# Refining a minibinder against the hydrolase TatD

The target is a TatD hydrolase from an unclassified Chloroflexota bacterium, and the sequence used here may be a single domain of the protein. The binding site combines an exposed strand edge with neighbouring helices and loops. The starting design, a 67-residue minibinder, pairs its third strand with that edge through backbone hydrogen bonds and lays its first helix alongside.

Target sequence: MQRAVLKRQLALACELELPAILHNRESDEDLRRVVDDTPNSLRGVLHCFLADQAMADWAVARGFYIGVAGPITFQNVRHLPSIVRQIPRDRLLIETDCPYLAPHPMRGKRNEPAYLVHVAEKVAQVLDLPVEELARLTHENACRLFGVQ

Starting design: SLSREERVALVASIVLADALGPEGLSLESAKEFLKEVEDGSVEVEEEDDNVSIFRIDGVTFLLVVFS

In silico complex, binder last:
């Protein structure tokens, strides 16, 4: 991987105050190493989080948001609920990962934005919150990250 | 490596899902936004194989892929 080029692009993102969506394809160590060499002002989100507690802790300590998508609803993804309970609520986002990873009960279908409700319901259940409250807090988090009002 | 279409769809799903607030998620609005992304209404600049810059209705951000 060409870490020097990537570090330069991330440093430019910091200078321009642009948020970054970080897509990790089983490259935890490389991601952490590159980001740790980037200014602490870098803002972003770990998209479709499937990593372990240590990765979540590192991300939160760096001020990143953590995006939770369809896999939270999968029976075979058993490690994720306990991690989601530990994520500070002001760092949590929900996602659909369209067109991939349709949440239960829509497994096997092409994912679409309307299925976000299934992710929201599961995350609300995990956090023991009304789904409306979960939706409000994640909406506020997304607006803060992307600078939307 | 994600294709350009896959990167656009990924970004659109994140932005759309989080921009639709508790005031009543509109399925019609969500479908319309996704259609605008798919129809090329979204501006995309590729910086290299692992970094893309997106501009959607005044929101600018990077997509960075670690593989």
């Amino acid at each position: 991987m060409q870490r020097a080029v990537l570090k330069r692009q991330l440093a430019l993102a910091c200078e321009l105050e642009l948020p970054a969506i970080l897509h990790n394809r089983e490259s935890d160590e490389d991601l952490r190493r590159v980001v740790d060499d980037t200014p602490n002002s870098l803002r972003g989100v770990l998209h479709c989080f499937l990593a372990d507690q240590a990765m979540a802790d590192w991300a939160v300590a760096r001020g990143f948001y953590i995006g939770v998508a369809g896999p939270i609803t999968f029976q075979n993804v058993r490690h994720l609920p306990s991690i989601v309970r530990q994520i500070p609520r002001d760092r949590l986002l929900i996602e659909t990962d369209c067109p991939y990873l349709a949440p239960h009960p829509m497994r096997g279908k092409r994912n679409e934005p309307a299925y976000l409700v299934h992710v929201a319901e599961k995350v609300a259940q995990v956090l023991d919150l009304p789904v409306e409250e979960l939706a409000r807090l994640t909406h506020e988090n997304a607006c803060r990250l992307f600078g939307v009002q | 490596s994600l294709s350009r279409e896959e990167r656009v769809a990924l970004v659109a799903s994140i932005v759309l899902a989080d921009a639709l607030g508790p005031e009543g998620l509109s399925l019609e609005s969500a479908k319309e936004f996704l259609k605008e992304v798919e129809d090329g209404s979204v501006e995309v600049e590729e910086e290299d194989d692992n970094v893309s810059i997106f501009r959607i209705d005044g929101v600018t951000f990077l997509l960075v892929v670690f593989s």

Nothing here has been tested in an assay: all structures and effects on binding are a model's predictions. Each trial applies one or more swaps to the template, the best design so far, and is compared with it. Target residues are labelled as such, and all others belong to the binder.

## Trial 1: A9S

A9, in the first helix, only grazes target C98 and P99. With serine there, the design scores level with the template, and the swap is dropped. S9 hydrogen-bonds to target D97 and the backbone of target C98, but these bonds may only repay the cost of taking the polar groups out of water.

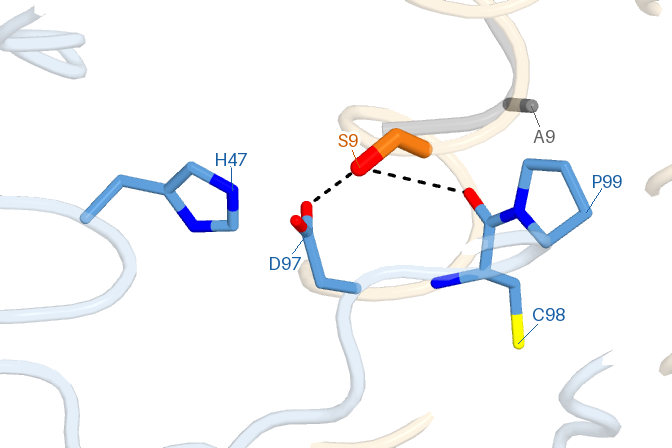
A9S beside target D97, C98 and P99, with the old side chain in gray, the new one in orange and target residues in blue. Dashes in these pictures mark polar contacts in a single prediction; the discussion ignores those that don't recur across predictions.

## Trial 2: A17M/G24A/L27P

A17, in the first helix, rests against target L116. G24, in the following loop, has no lasting contact, and L27, in the second helix, touches target A114. Together the swaps are predicted to improve binding greatly, and this design becomes the template.

M17 reaches target I94, A135, T138 and H139, while A24 brushes target L116 and P27 lightly meets target A114 and V117. Methionine plausibly fills a largely nonpolar hollow beyond alanine's reach, and alanine and proline may stiffen the backbone. Because the swaps come together, none can be given the credit.

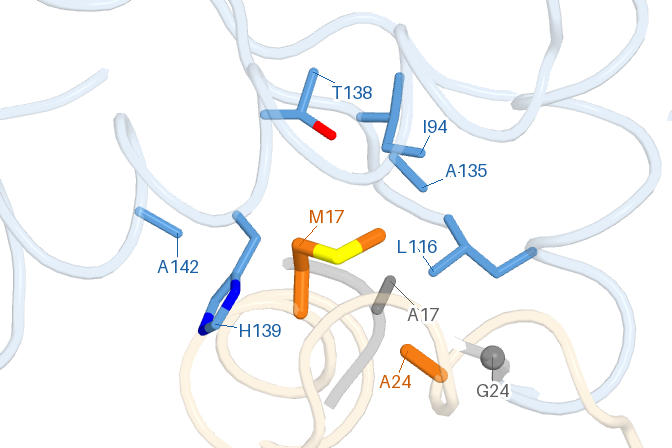
A17M and G24A near target I94, L116, A135, T138 and H139, with the old binder laid onto the new pose.

## Trial 3: D18E/A30V/L62M

D18, in the first helix, lies against target A142, C143 and F146. A30, in the second, touches target P113 and A114. L62, on the pairing strand, meets target Q9, A13, L18 and A20. Predicted binding is essentially unchanged, so the template stays.

E18 and V30 keep their predecessors' partners. M62 loses target L18 and A20 but preserves the strand's backbone bonds. These conservative swaps appear tolerated, although opposing effects could be cancelling.

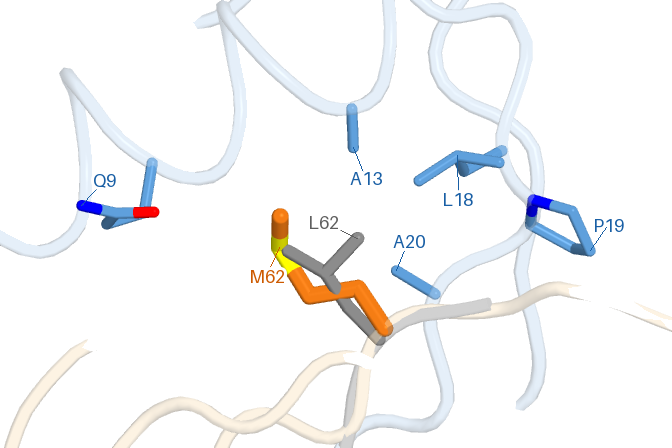
L62M among target Q9, A13, L18 and A20.

## Trial 4: A30L

This trial changes only A30, whose methyl group sits against target P113 and A114. The leucine variant is a far poorer predicted binder and is discarded. Its placement on the target is too uncertain for contacts to be read. One possible reason is that the gap can take alanine, or valine as in trial 3, but not a longer side chain.

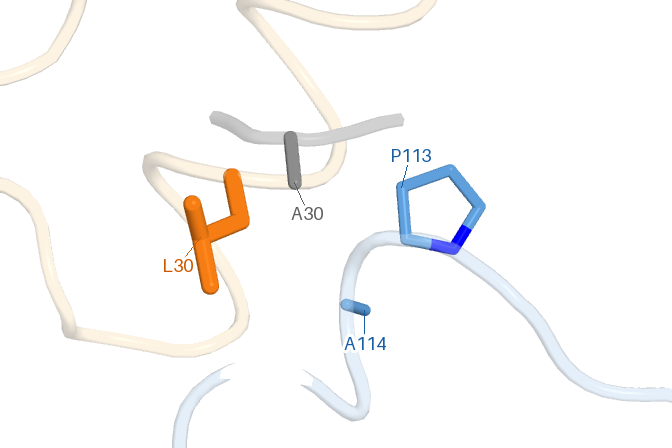
A30L with target P113 and A114.

## Trial 5: I14M

I14 projects from the first helix onto target I21, H47, E95 and F146. Methionine is predicted to impair binding, so isoleucine stays. M14 keeps the other partners but loses target F146, and nearby L10 parts from target D97. A flexible, unbranched chain may fill this space less snugly.

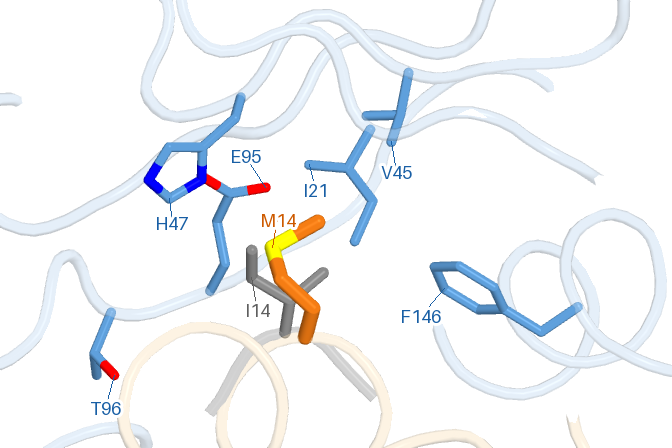
I14M among target I21, H47, E95 and F146.

## Trial 6: A19F

A19, in the first helix, makes no persistent contact with the target. With phenylalanine, the design scores above the template and replaces it. F19 makes only glancing contact with target V148. The ring may shield a little nonpolar surface, but so light a touch does not fully explain the gain.

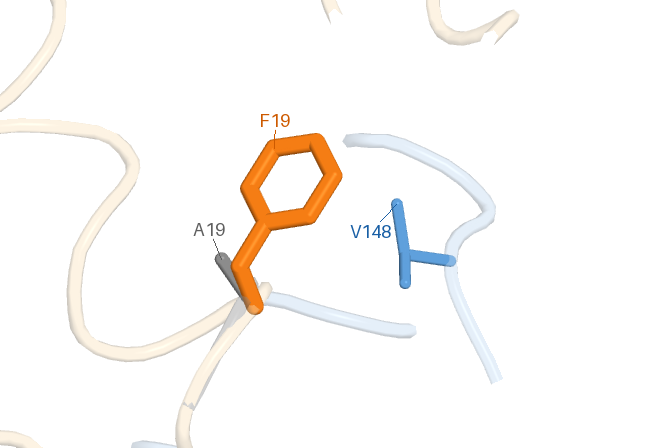
A19F next to target V148.

## Trial 7: E6Y

In the current template, E6 in the first helix just brushes target C98. The tyrosine variant is predicted to bind worse and is set aside. Y6 does lie against target P99 and Y100, normally good partners for an aromatic ring, so the contacts do not account for the decline.

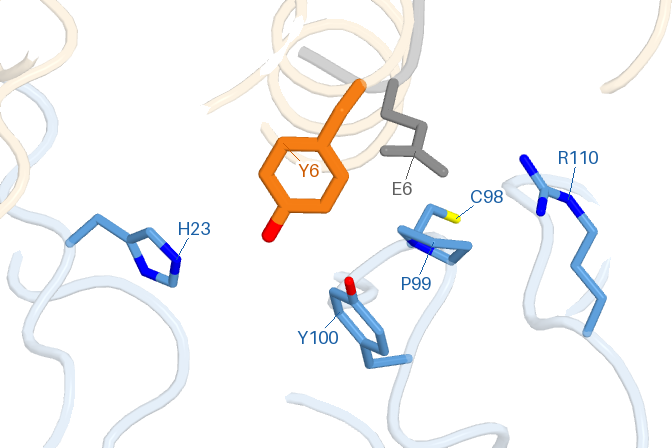
E6Y beside target C98, P99 and Y100.

## Trial 8: L10T/D18T/F66L

L10, in the first helix, touches target H47 and D97. D18 now meets target A142, F146 and V148 and hydrogen-bonds to the backbone of target C143. F66, ending the pairing strand, nestles among target M1, L6, L22, L31 and V34. The variant scores about the same as the template and is not kept.

T10 retains only target H47, and T18 only target V148. L66 touches target L6, N24 and L31 and adds a backbone bond to target E26. New contacts elsewhere, including a hydrogen bond from E6 to target Y100, may offset the lost packing.

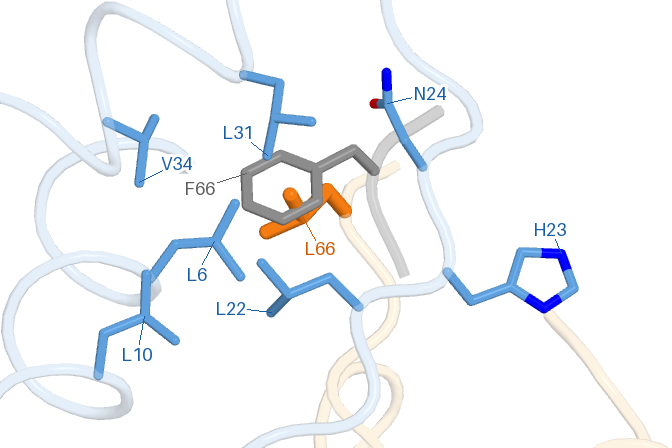
F66L among target L6, L22, N24, L31 and V34.

## Trial 9: I14V

Here I14, which now contacts target I21, H47 and E95, is shortened to valine. Predicted binding holds steady, and the template is unchanged. V14 keeps those partners and also touches target F146. Valine, like isoleucine and unlike methionine, branches at the beta carbon, which suggests that shape near the backbone matters more than length.

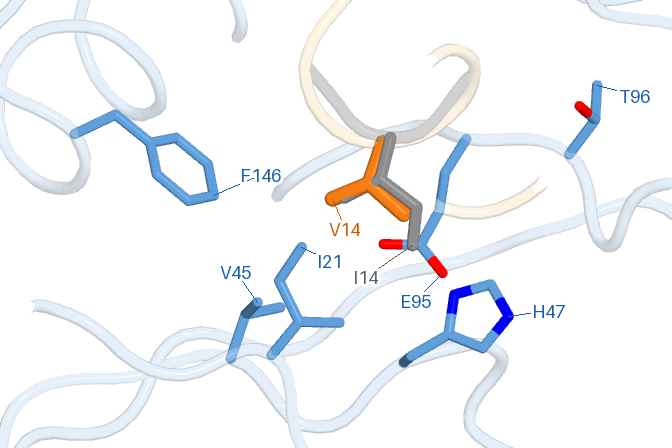
I14V among target I21, H47, E95 and F146.

## Trial 10: D18A

D18 holds its carboxylate near target A142, F146 and V148, with a hydrogen bond to the backbone of target C143. Replacing it with alanine gives a much better predicted binder, which becomes the template.

A18 touches just target A142 and V148. Burying a charge against this nonpolar patch probably costs more than the hydrogen bond returns, and alanine also favors a helix. The glutamate and threonine tried earlier are both still polar, which fits this reading, though neither was tried alone.

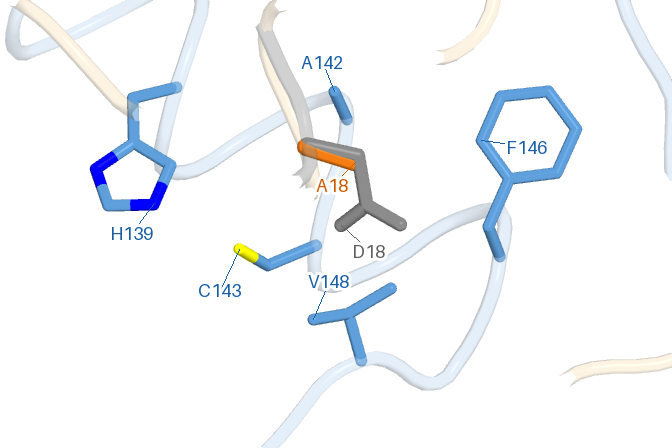
D18A near target A142, C143, F146 and V148.

## Trial 11: L62V

L62 covers target A13, L18 and A20 from the pairing strand. The valine variant scores on a par with the template and is not adopted. V62 reaches only target L18, yet the backbone bonds to target P19 and I21 persist. As with methionine in trial 3, the pairing seems to matter more than the exact nonpolar side chain.

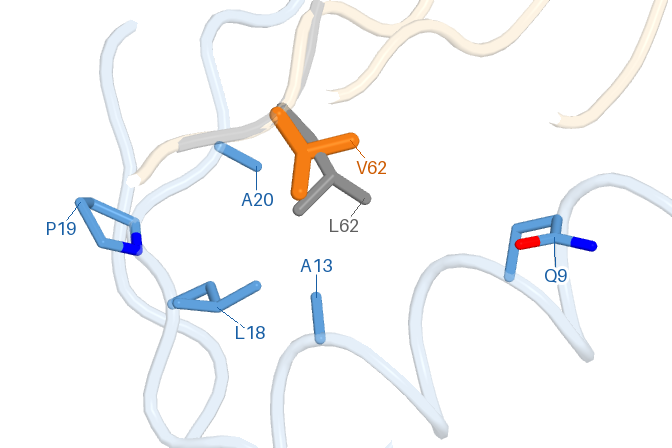
L62V beside target A13, L18, P19 and A20.

## Trial 12: N50R

N50 sits in a loop, in faint contact with target Q2 and L6. Arginine makes no real difference to predicted binding, so asparagine remains. R50 merely skims target L6 and forms no salt bridge with the target, as might be expected at a largely exposed position.

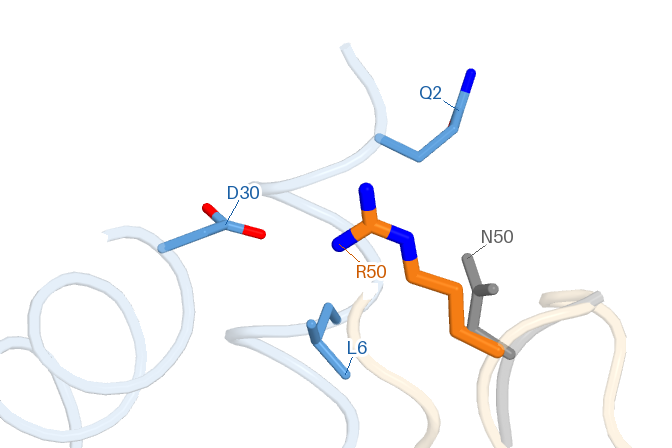
N50R near target Q2, L6 and D30.

## Trial 13: L10K/A18Q/L34Y

L10 lies against target H47 and D97, A18 against target A142 and V148, and L34, in the second helix, against target P113. The combination is predicted to bind far worse and is rejected.

K10 forms a salt bridge with target D97, and Y34 still meets target P113. Q18 touches target A142, C143 and F146, while both it and F19 are out of contact with target V148. Returning a polar group to position 18 is a plausible cause, but burying lysine or enlarging residue 34 could also contribute.

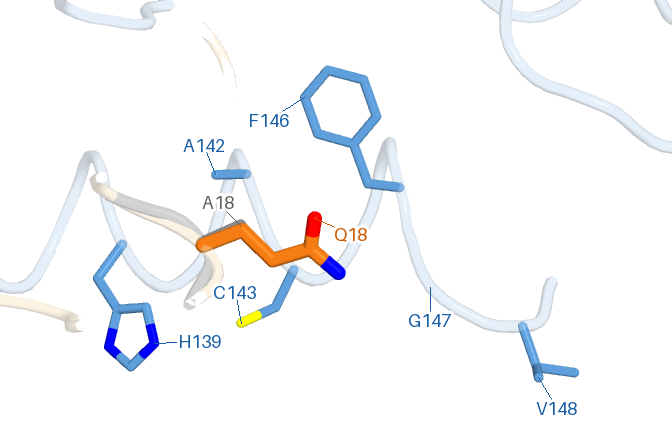
A18Q near target A142, C143, F146 and V148.

## Trial 14: L10Y/L25M/V51M

L10 again starts against target H47 and D97. L25, in the loop after the first helix, fits among target L116, V117, A120 and A135, and V51, on the second strand, touches target Q9. This variant scores below the template, which stays in place.

Y10 hydrogen-bonds to target H23 and H47, M25 loses target A135, and M51 keeps target Q9. Looser packing at position 25 or crowding at position 10 may outweigh the new bonds, but the trial cannot separate them.

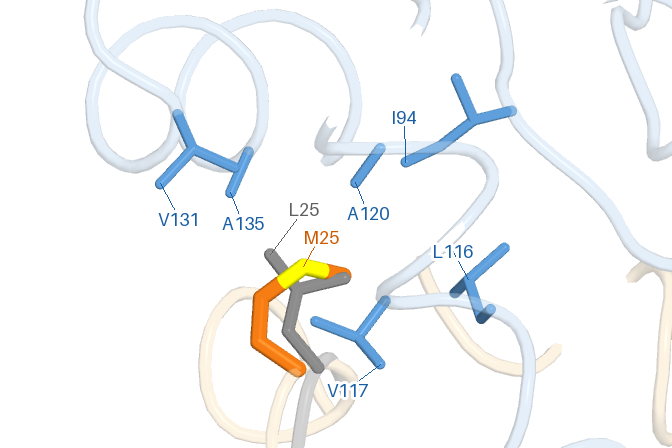
L25M among target L116, V117, A120 and A135.

## Trial 15: I14L

I14, still against target I21, H47 and E95, is exchanged for its isomer leucine. The result is a poorer predicted binder, and isoleucine is retained. L14 has the same partners, though S13 loses target C98 and L10 loses target D97. With methionine and leucine both unfavorable and valine neutral, the likeliest inference is a preference for beta branching.

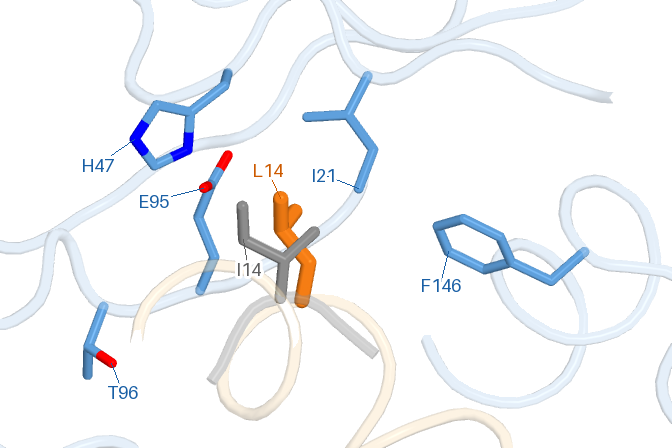
I14L among target I21, H47 and E95.

## Trial 16: L25F

This time L25, seated among target L116, V117, A120 and A135, is changed alone. Phenylalanine is predicted to impair binding and is not carried forward. F25 keeps those partners and adds target I94, but S13 loses target P113 and L16 loses target L116. The ring may be wedging the first helix away from the surface.

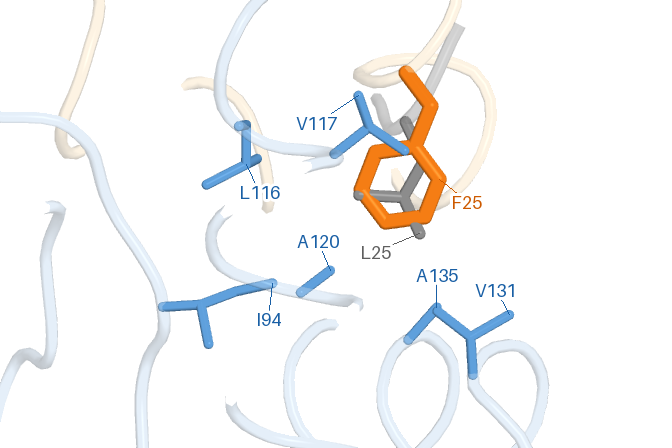
L25F among target I94, L116, V117, A120 and A135.

## The final design

The best design is the one from trial 10, carrying A17M/D18A/A19F/G24A/L27P. It is predicted to bind far better than the starting design, and its interface is modelled with confidence.

Final design: SLSREERVALVASIVLMAFLGPEALSPESAKEFLKEVEDGSVEVEEEDDNVSIFRIDGVTFLLVVFS

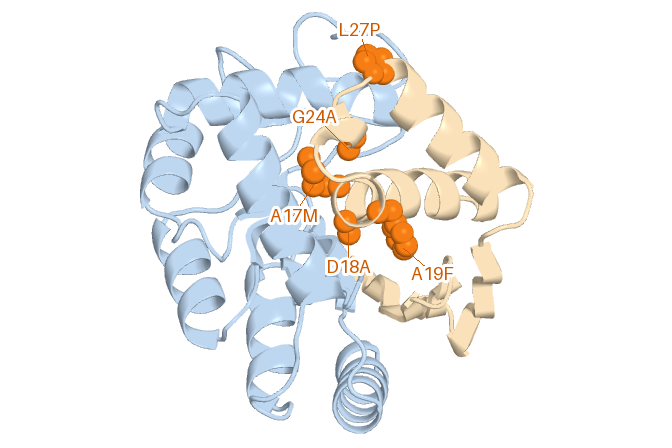
The final complex, with the target in pale blue, the binder in pale orange and side chains that differ from the start as orange spheres.

## What this target wants from a binder

The modelled interface rests on a paired strand, with L62, V64 and F66 hydrogen-bonding to the backbone of target P19, I21, H23 and R25. Its side chains are nonpolar, with some latitude at position 62. Alongside it, S13 hydrogen-bonds to target T96 and L10 covers target H47 and D97.

In the first helix, the predictions favor beta-branched isoleucine or valine at position 14, small nonpolar alanine at 18 and phenylalanine over alanine at 19. They also favor M17, reaching toward target I94 and T138, as a set with A24 and P27. Leucine suits the hydrophobic patch at position 25, and a small residue suits position 30, facing target P113 and A114.

The predictions argue against methionine or leucine at 14, a charged or polar group at 18, phenylalanine at 25, leucine at 30 and tyrosine at 6. Designs with added hydrogen bonds or a salt bridge at positions 9 and 10 bring no predicted gain. Overall, the predictions favor nonpolar side chains sized to the space available.